The target is a YozE SAM-like domain-containing protein from Bacilli.

Target sequence: MKPFYQYIQKHRNSSGTSQDSKSQLAELIYLDGDFPKTATDFTSISDYIELNSRYSQWVSQFDELWQAYLNND

Starting nanobody (VHH), numbered sequentially along the chain: QVQLQESGGGLVQPGGSLRLSCAASGSSVSSLRVGWYRQAPGKQRELVAAILTDGSTRYADSVKGRFTISRDNAKNTVYLQMNSLKPEDTAVYYCTAYDPLGVKRYWGQGTQVTVSS

Co-folded model of the target and the binder:
Amino acid sequence: MKPFYQYIQKHRNSSGTSQDSKSQLAELIYLDGDFPKTATDFTSISDYIELNSRYSQWVSQFDELWQAYLNND
Amino acid sequence: QVQLQESGGGLVQPGGSLRLSCAASGSSVSSLRVGWYRQAPGKQRELVAAILTDGSTRYADSVKGRFTISRDNAKNTVYLQMNSLKPEDTAVYYCTAYDPLGVKRYWGQGTQVTVSS
């Protein structure tokens, strides 16, 4: 199972200008040098995102990306 | 579907204590990641504390040592004990539950906590 950090890369910078909030979160995660880049488990990722104030407004988009990750979408 | 009902908010002086309750229905709290978020006027929502399905806990740095989250499975209720309250703890507190199997998050309606002299 690939790390979540690696998985979300396909949601970055889709062709053309994207207004997709998942793409915006994916870009924020990519630019976060402290993000847990090897984690595959919900607890590690959720702990980092939910306890980190820079992600406060992105919890719904995180839930969507996590669902897509579990479904390998 | 999970429903969450918060209670226990109110007005308290600095240094005081309150206990918030989050009563769940529709699913067992032991199957959920249950947490408390708060939102102060003009601020973004922030996670304050969480209790995971295995019973382990998480706290924001701003409340460590002052707040304690706990779970009573028999009452299907999660509590937030808030001690040594400060004016900056003033916010609407929301109970939230994440169901990892259903991949869905639920929110309560919120309860106001006001810490003022």
């Amino acid at each position: 199972m690939k790390p979540f950090y690696q998985y979300i890369q396909k949601h970055r910078n889709s062709s053309g200008t994207s207004q997709d909030s998942k793409s915006q979160l994916a870009e924020l995660i990519y630019l976060d040098g402290d993000f847990p880049k090897t984690a595959t488990d919900f607890t590690s990722i959720s702990d980092y995102i939910e306890l980190n104030s820079r992600y406060s407004q992105w919890v719904s988009q995180f839930d969507e990306l996590w669902q897509a990750y579990l479904n390998n979408d | 579907q999970v429903q969450l009902q918060e209670s226990g908010g109110g007005l308290v002086q600095p240094g005081g204590s309150l206990r918030l309750s989050c009563a769940a229905s529709g699913s067992s709290v032991s199957s959920l990641r249950v947490g408390w978020y708060r939102q102060a006027p003009g601020k973004q929502r922030e996670l304050v504390a969480a209790i995971l399905t295995d019973g382990s806990t998480r706290y924001a740095d701003s409340v460590k040592g002052r707040f304690t989250i706990s779970r009573d499975n028999a009452k299907n209720t999660v509590y937030l004990q808030m001690n040594s309250l400060k004016p900056e703890d003033t916010a609407v507190y929301y109970c939230t539950a994440y169901d990892p199997l259903g991949v869905k998050r639920y929110w309560g309606q919120g309860t106001q906590v006001t810490v003022s002299s």

All structures and binding outcomes described here were computed, and none was measured.

Round 1 made the mutation Arg105Val in the binder's CDR3, with the starting design as the reference, meaning the best design so far. Arg105 formed salt bridges with target Glu50 and Asp63 and lay against target Val59 and Asp63. Under Arg105Val, the predicted affinity moved sharply downward, and the mutation was dropped. The variant could not be placed on the target with confidence. Valine is short and uncharged, so it probably left the target's acidic side chains without a partner.

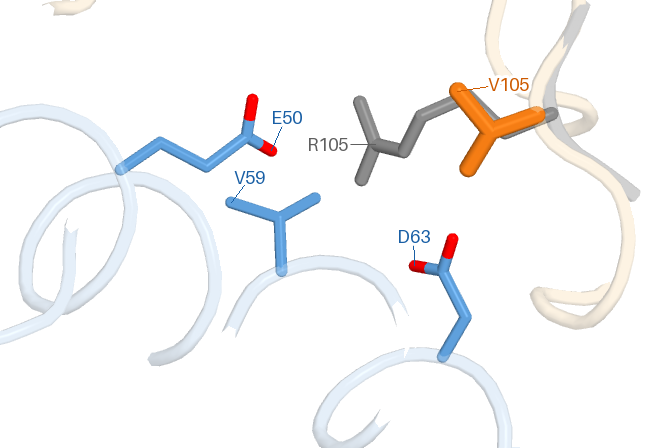
Arg105Val laid onto the reference pose beside target Glu50, Val59 and Asp63, with the old side chain in gray, the new one in orange and target residues in blue. Dashes in these pictures mark polar contacts in a single prediction; the discussion ignores those that don't recur across predictions.

Round 2 brought Gly102Arg, at a CDR3 position that had no consistent contact with the target. The mutation helped predicted binding, and this design became the reference. Arg102 made no consistent contact either, so direct interactions did not explain the gain. An extra positive charge near an acidic surface may have helped, or replacing a flexible glycine may have steadied the loop.

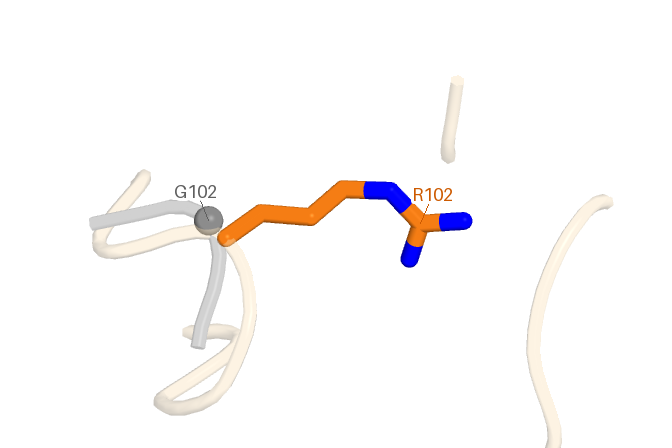
Gly102Arg, with no target residue near enough to be drawn.

Round 3 applied Arg105Trp to the new reference, replacing the arginine that paired with target Glu50 and Asp63 and rested on Val59. Once this mutation was made, the binder was expected to grip the target far more loosely than the reference did, so Arg105 stayed. No reliable bound arrangement emerged. Tryptophan offers plenty of surface but no charge, which suggested that bulk could not stand in for the salt bridges.

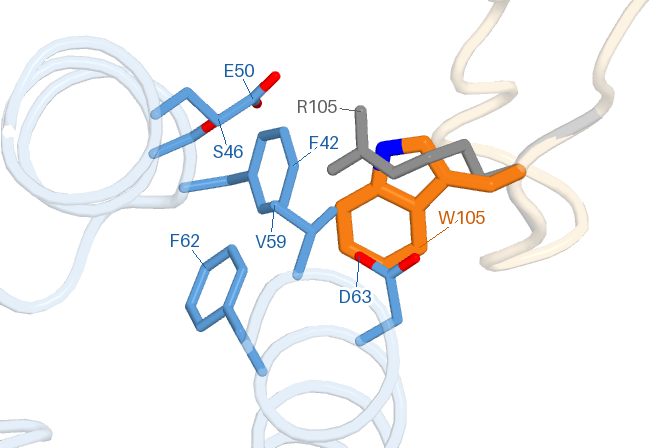
Arg105Trp overlaid on the reference pose, with target Phe42, Ser46, Glu50, Val59, Phe62 and Asp63.

Round 4 moved to CDR1 with Arg33Tyr. In the reference, binder Arg33 formed salt bridges with Asp47 and Glu50, about a turn apart on a target helix. The model estimated that the mutation greatly diminished binding, and it was not kept. Tyr33 lay against target Phe42 and made a hydrogen bond to target Thr43. These new contacts apparently fell well short of repaying the lost charge pairing.

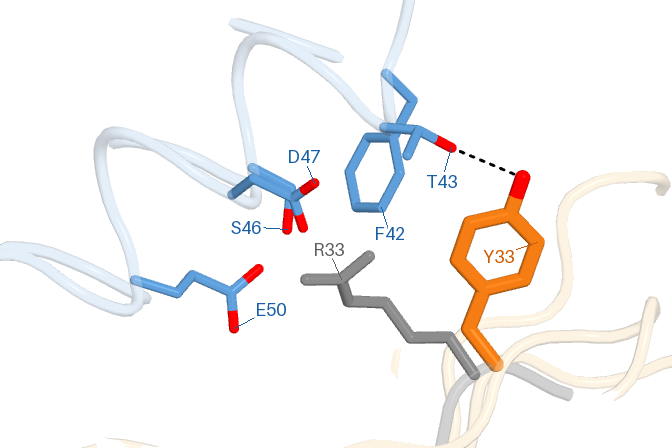
Arg33Tyr among target Phe42, Thr43, Ser46, Asp47 and Glu50.

Round 5 tested Val103Leu in CDR3, where the valine sat against the helical target residues Gln67 and Leu70. Under this mutation, the computed affinity rose, and Leu103 joined Arg102 in the reference. The leucine touched the same target residues, while binder Tyr98 gained a contact with target Asp63. The longer hydrophobic side chain may have fitted this patch more fully and let the neighboring part of the loop settle closer to the target.

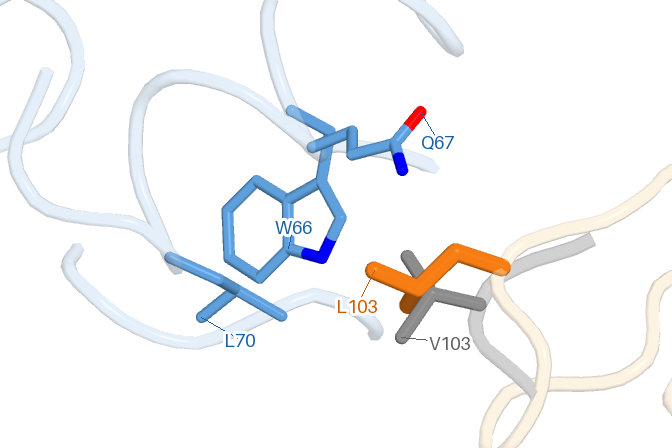
Val103Leu beside target Trp66, Gln67 and Leu70.

Round 6 concerned Arg105Tyr, which exchanged the binder's partner for target Glu50, Val59 and Asp63 for a polar aromatic residue. It badly hurt predicted binding, and the reference was unchanged. The model found no convincing way to seat the variant. Tyrosine can donate a hydrogen bond to a carboxylate, but its neutral hydroxyl was probably a poor substitute for a charged group able to span neighboring acids.

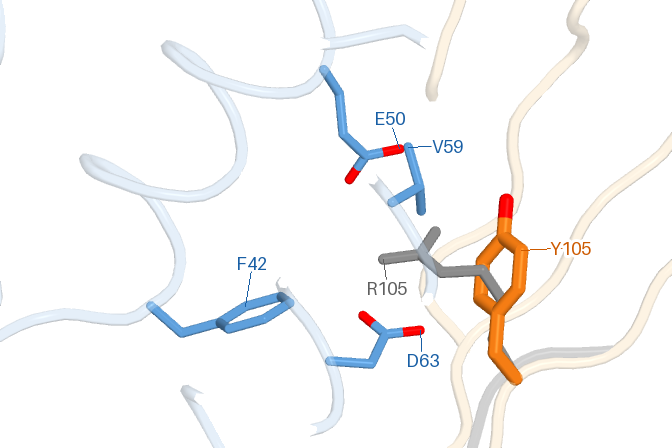
Arg105Tyr superimposed on the reference pose, near target Phe42, Glu50, Val59 and Asp63.

Round 7 introduced Tyr98His in CDR3, where the tyrosine leaned on target Phe42 and Asp63. With the mutation in place, the binder was predicted to hold the target much more loosely than the reference did, and Tyr98 was retained. His98 still met Phe42 but no longer reached Asp63. The smaller, more polar ring seemed unable to cover the same stretch of target surface.

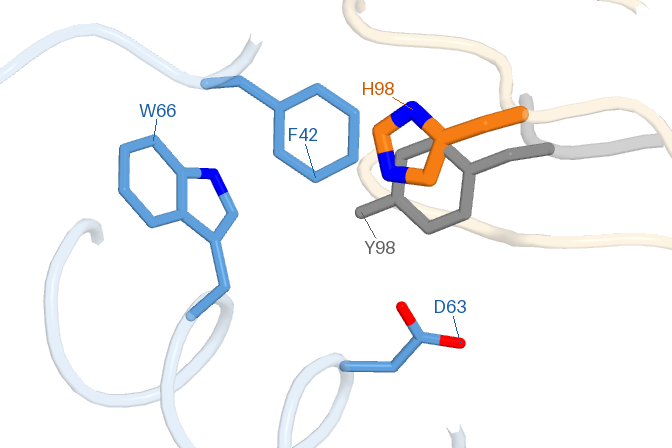
Tyr98His with target Phe42, Asp63 and Trp66.

Round 8 made Arg58Lys in CDR2. Binder Arg58 lay along target Asp47 and formed a salt bridge with it. By the model's estimate, the mutation weakened binding severely, and it was set aside. Lys58 kept both the packing and the salt bridge, so the contacts did not account for the loss. One possibility is that arginine's flat guanidinium group engages a carboxylate with better hydrogen-bond geometry than lysine's amine does.

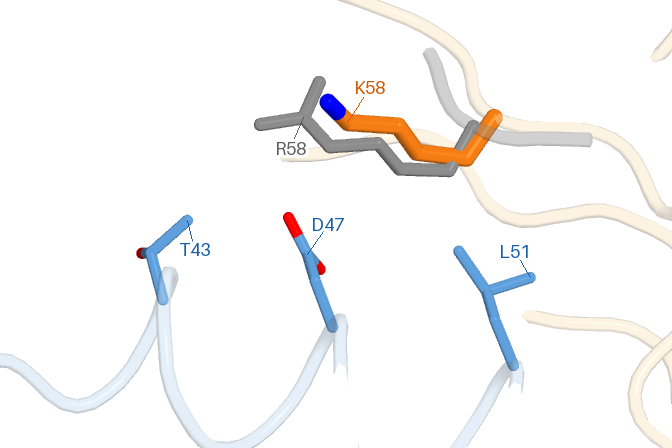
Arg58Lys next to target Thr43, Asp47 and Leu51.

Round 9 tried Arg58Ser, replacing the same partner of target Asp47 with a small polar residue. Under Arg58Ser, the modelled affinity fell steeply, and the reference kept its arginine. The variant had no dependable placement on the target. Serine lacks both the reach and the charge of arginine, and probably left Asp47 unengaged from CDR2, although the lysine result showed that a long, positive side chain was not sufficient either.

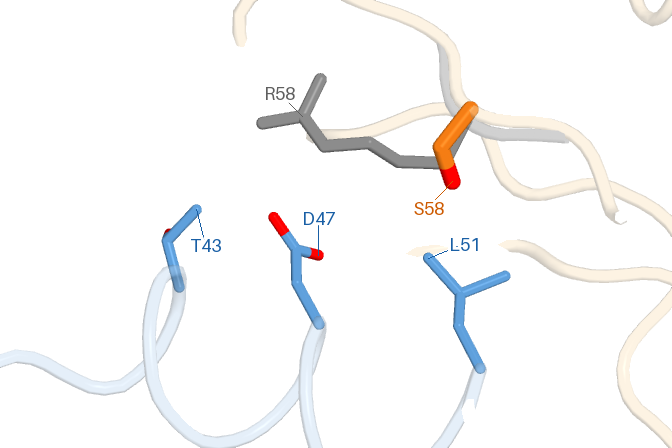
Arg58Ser laid onto the reference pose, with target Thr43, Asp47 and Leu51.

Round 10 turned to Arg33Phe. In the current reference, binder Arg33 made a hydrogen bond to target Ser46 as well as its salt bridges with Asp47 and Glu50. The mutation did great harm to predicted binding and was discarded. How this variant would sit on the target remained uncertain. A phenyl ring can supply neither those salt bridges nor that hydrogen bond, which likely made it a poor match for this polar face of the helix.

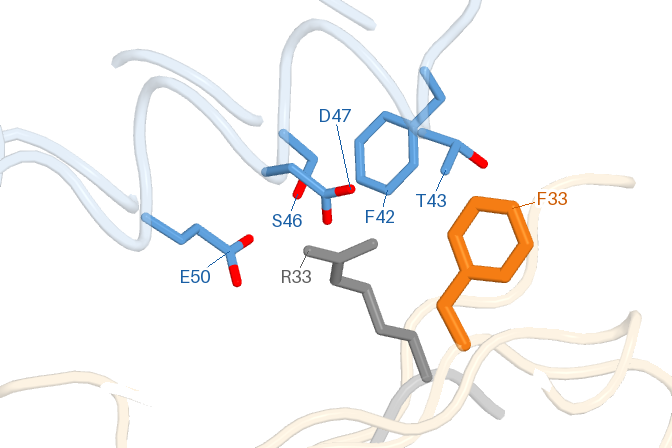
Arg33Phe near target Phe42, Thr43, Ser46, Asp47 and Glu50.

Round 11 repeated Arg33Tyr, now with Leu103 present, again replacing the arginine that engaged target Ser46, Asp47 and Glu50. Once it was made, the binder's expected grip was far looser than that of the reference, which stayed as it was. Tyr33 rested against target Phe42, this time without the hydrogen bond to Thr43. A large loss in both backgrounds supported the inference that aromatic packing could not replace charge pairing at this position.

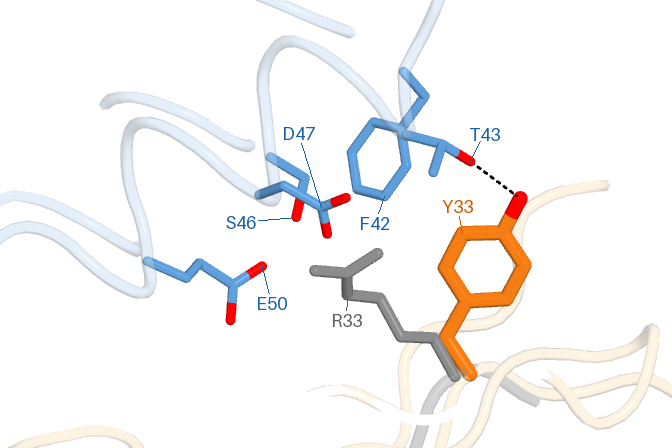
Arg33Tyr with target Phe42, Thr43, Ser46, Asp47 and Glu50.

Round 12 made Pro100Tyr in CDR3, where the proline had no lasting contact with the target. The model estimated that this boosted binding, and Tyr100 was carried forward with Arg102 and Leu103. The new ring packed against target Phe42, already a partner of binder Tyr98, and binder Arg33 gained packing against target Ser46. Added aromatic contact at no cost in salt bridges was the likely benefit, though removing the proline may also have relaxed the loop.

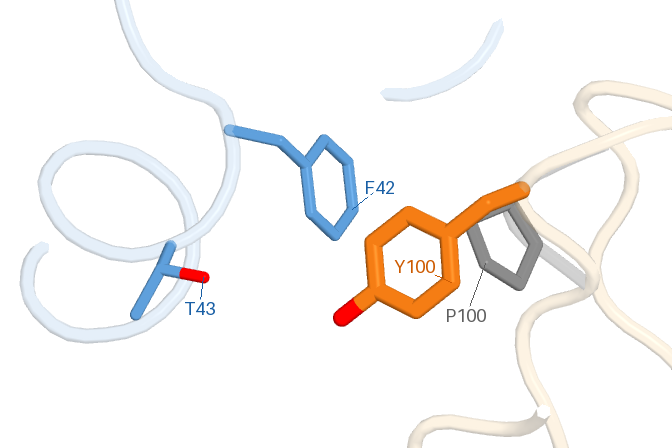
Pro100Tyr beside target Phe42 and Thr43.

Round 13 retested Arg58Lys on this reference, in which Arg58 still lay against target Asp47 and paired with its charge. Under the mutation, predicted affinity dropped a long way, and Arg58 was kept. Lys58 only grazed target Leu51, and the binder shifted on the target. In the binder's framework, Gln44 lost its hydrogen bond to target Ser56, and Leu47 came away from target Glu50 and Leu51. Binder Arg33 picked up packing against target Asp47 and Leu51, as did binder Tyr37 against target Val59. Arginine may therefore help fix the binder's orientation, but the shift could not be the whole explanation, since lysine had also fared poorly with its contacts intact.

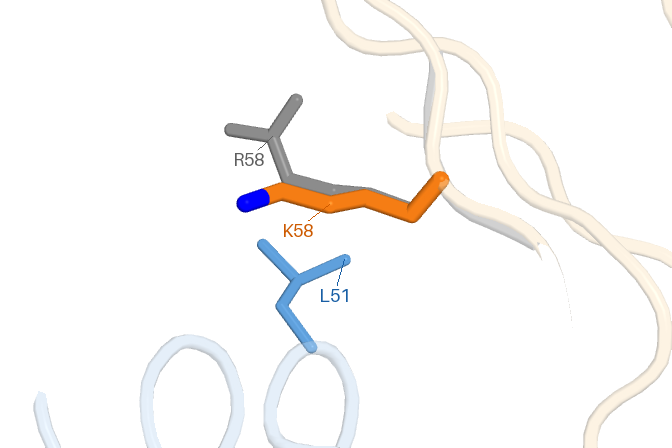
Arg58Lys near target Leu51, with the reference binder laid onto the new pose.

Round 14 examined Tyr98Thr, which put a short, branched side chain in place of the binder ring that touched target Phe42 and Asp63. It hurt computed binding severely and was not adopted. The model could not settle on a bound structure. Together with the histidine result, this suggested that the position needed a large ring to reach across these target residues, and that keeping a hydroxyl was not enough.

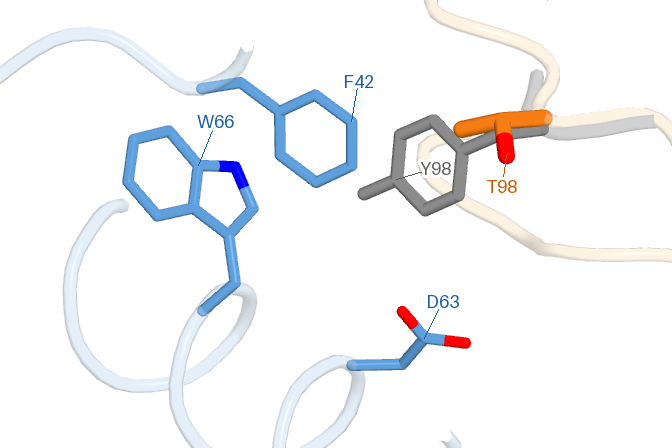
Tyr98Thr overlaid on the reference pose, with target Phe42, Asp63 and Trp66.

Round 15 introduced Ser31Arg in CDR1, where the serine made no regular contact with the target. With this mutation, the binder was predicted to grip about as tightly as the reference did, and Ser31 remained. Arg31 found no regular partner either. Added positive charge thus did not appear to help everywhere, and the earlier gain at binder position 102 may have depended on its place in CDR3.

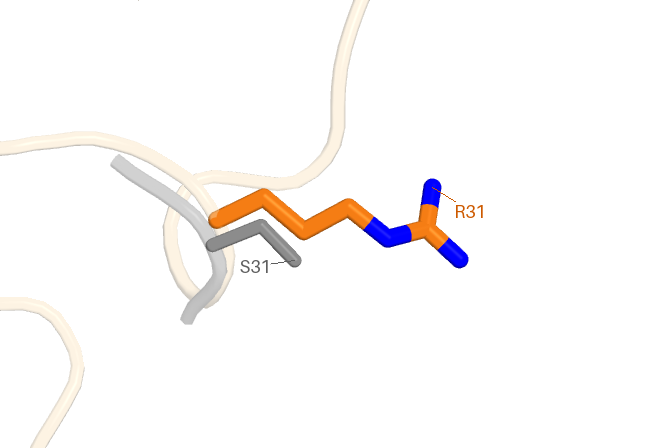
Ser31Arg, with no target residue close enough to appear.

Round 16 made Arg105Glu, reversing the charge of the binder residue that bridged target Glu50 and Asp63 and lay on Val59. The model estimated that binding was greatly diminished, and the mutation was rejected. No trustworthy complex was obtained. A glutamate here would probably be repelled by the target's acids, although neutral replacements had also caused large losses, so removing the arginine may have been enough.

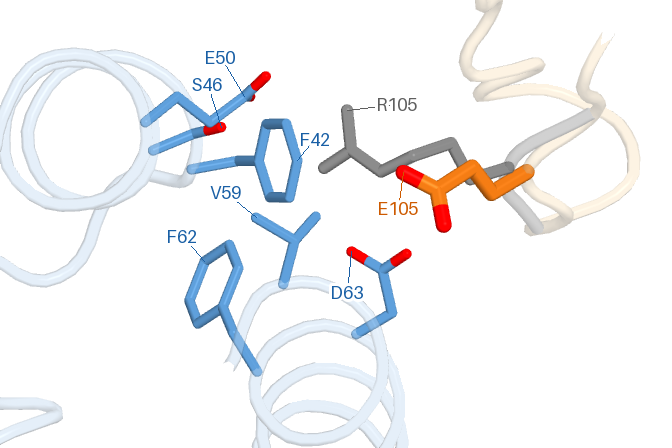
Arg105Glu superimposed on the reference pose, with target Phe42, Ser46, Glu50, Val59, Phe62 and Asp63.

The best design overall was the reference established in round 12, carrying Pro100Tyr, Gly102Arg and Val103Leu, all in CDR3. It was predicted to bind far better than the starting nanobody, and its interface was modelled with confidence.

Final sequence: QVQLQESGGGLVQPGGSLRLSCAASGSSVSSLRVGWYRQAPGKQRELVAAILTDGSTRYADSVKGRFTISRDNAKNTVYLQMNSLKPEDTAVYYCTAYDYLRLKRYWGQGTQVTVSS

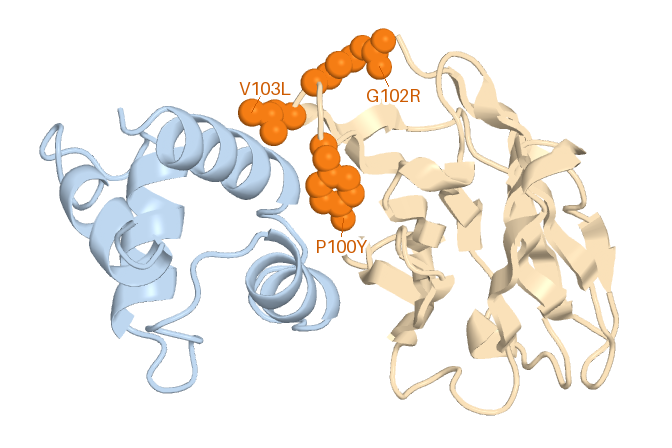
The whole final complex, with the target in pale blue, the binder in pale orange and the side chains changed by Pro100Tyr, Gly102Arg and Val103Leu as orange spheres.

The predictions favored a binder that met this target's acidic, mostly helical surface with well-placed arginines. Binder Arg33 paired with target Asp47 and Glu50, Arg58 with target Asp47, and Arg105 with target Glu50 and Asp63. Framework residues also took part, with binder Tyr37 and Gln44 hydrogen bonding to target Glu50 and Ser56, respectively, and binder Leu47 lying against target Glu50 and Leu51. Those framework positions were never mutated, so their preferences remained untested.

Around the charged contacts, the predictions favored large aromatic or hydrophobic side chains in CDR3: tyrosine at 98 against target Phe42 and Asp63, tyrosine at 100 against Phe42, and leucine over valine at 103 against target Gln67 and Leu70. They also preferred arginine to glycine at binder position 102, for no evident contact reason, while an arginine at 31 added nothing. The binder changes to avoid, on this evidence, were aromatic rings at 33, smaller side chains at 98, neutral or acidic residues at 105, and serine or even lysine at 58. Every predicted gain came from adjusting CDR3 while leaving Arg33, Arg58, Tyr98 and Arg105 in place.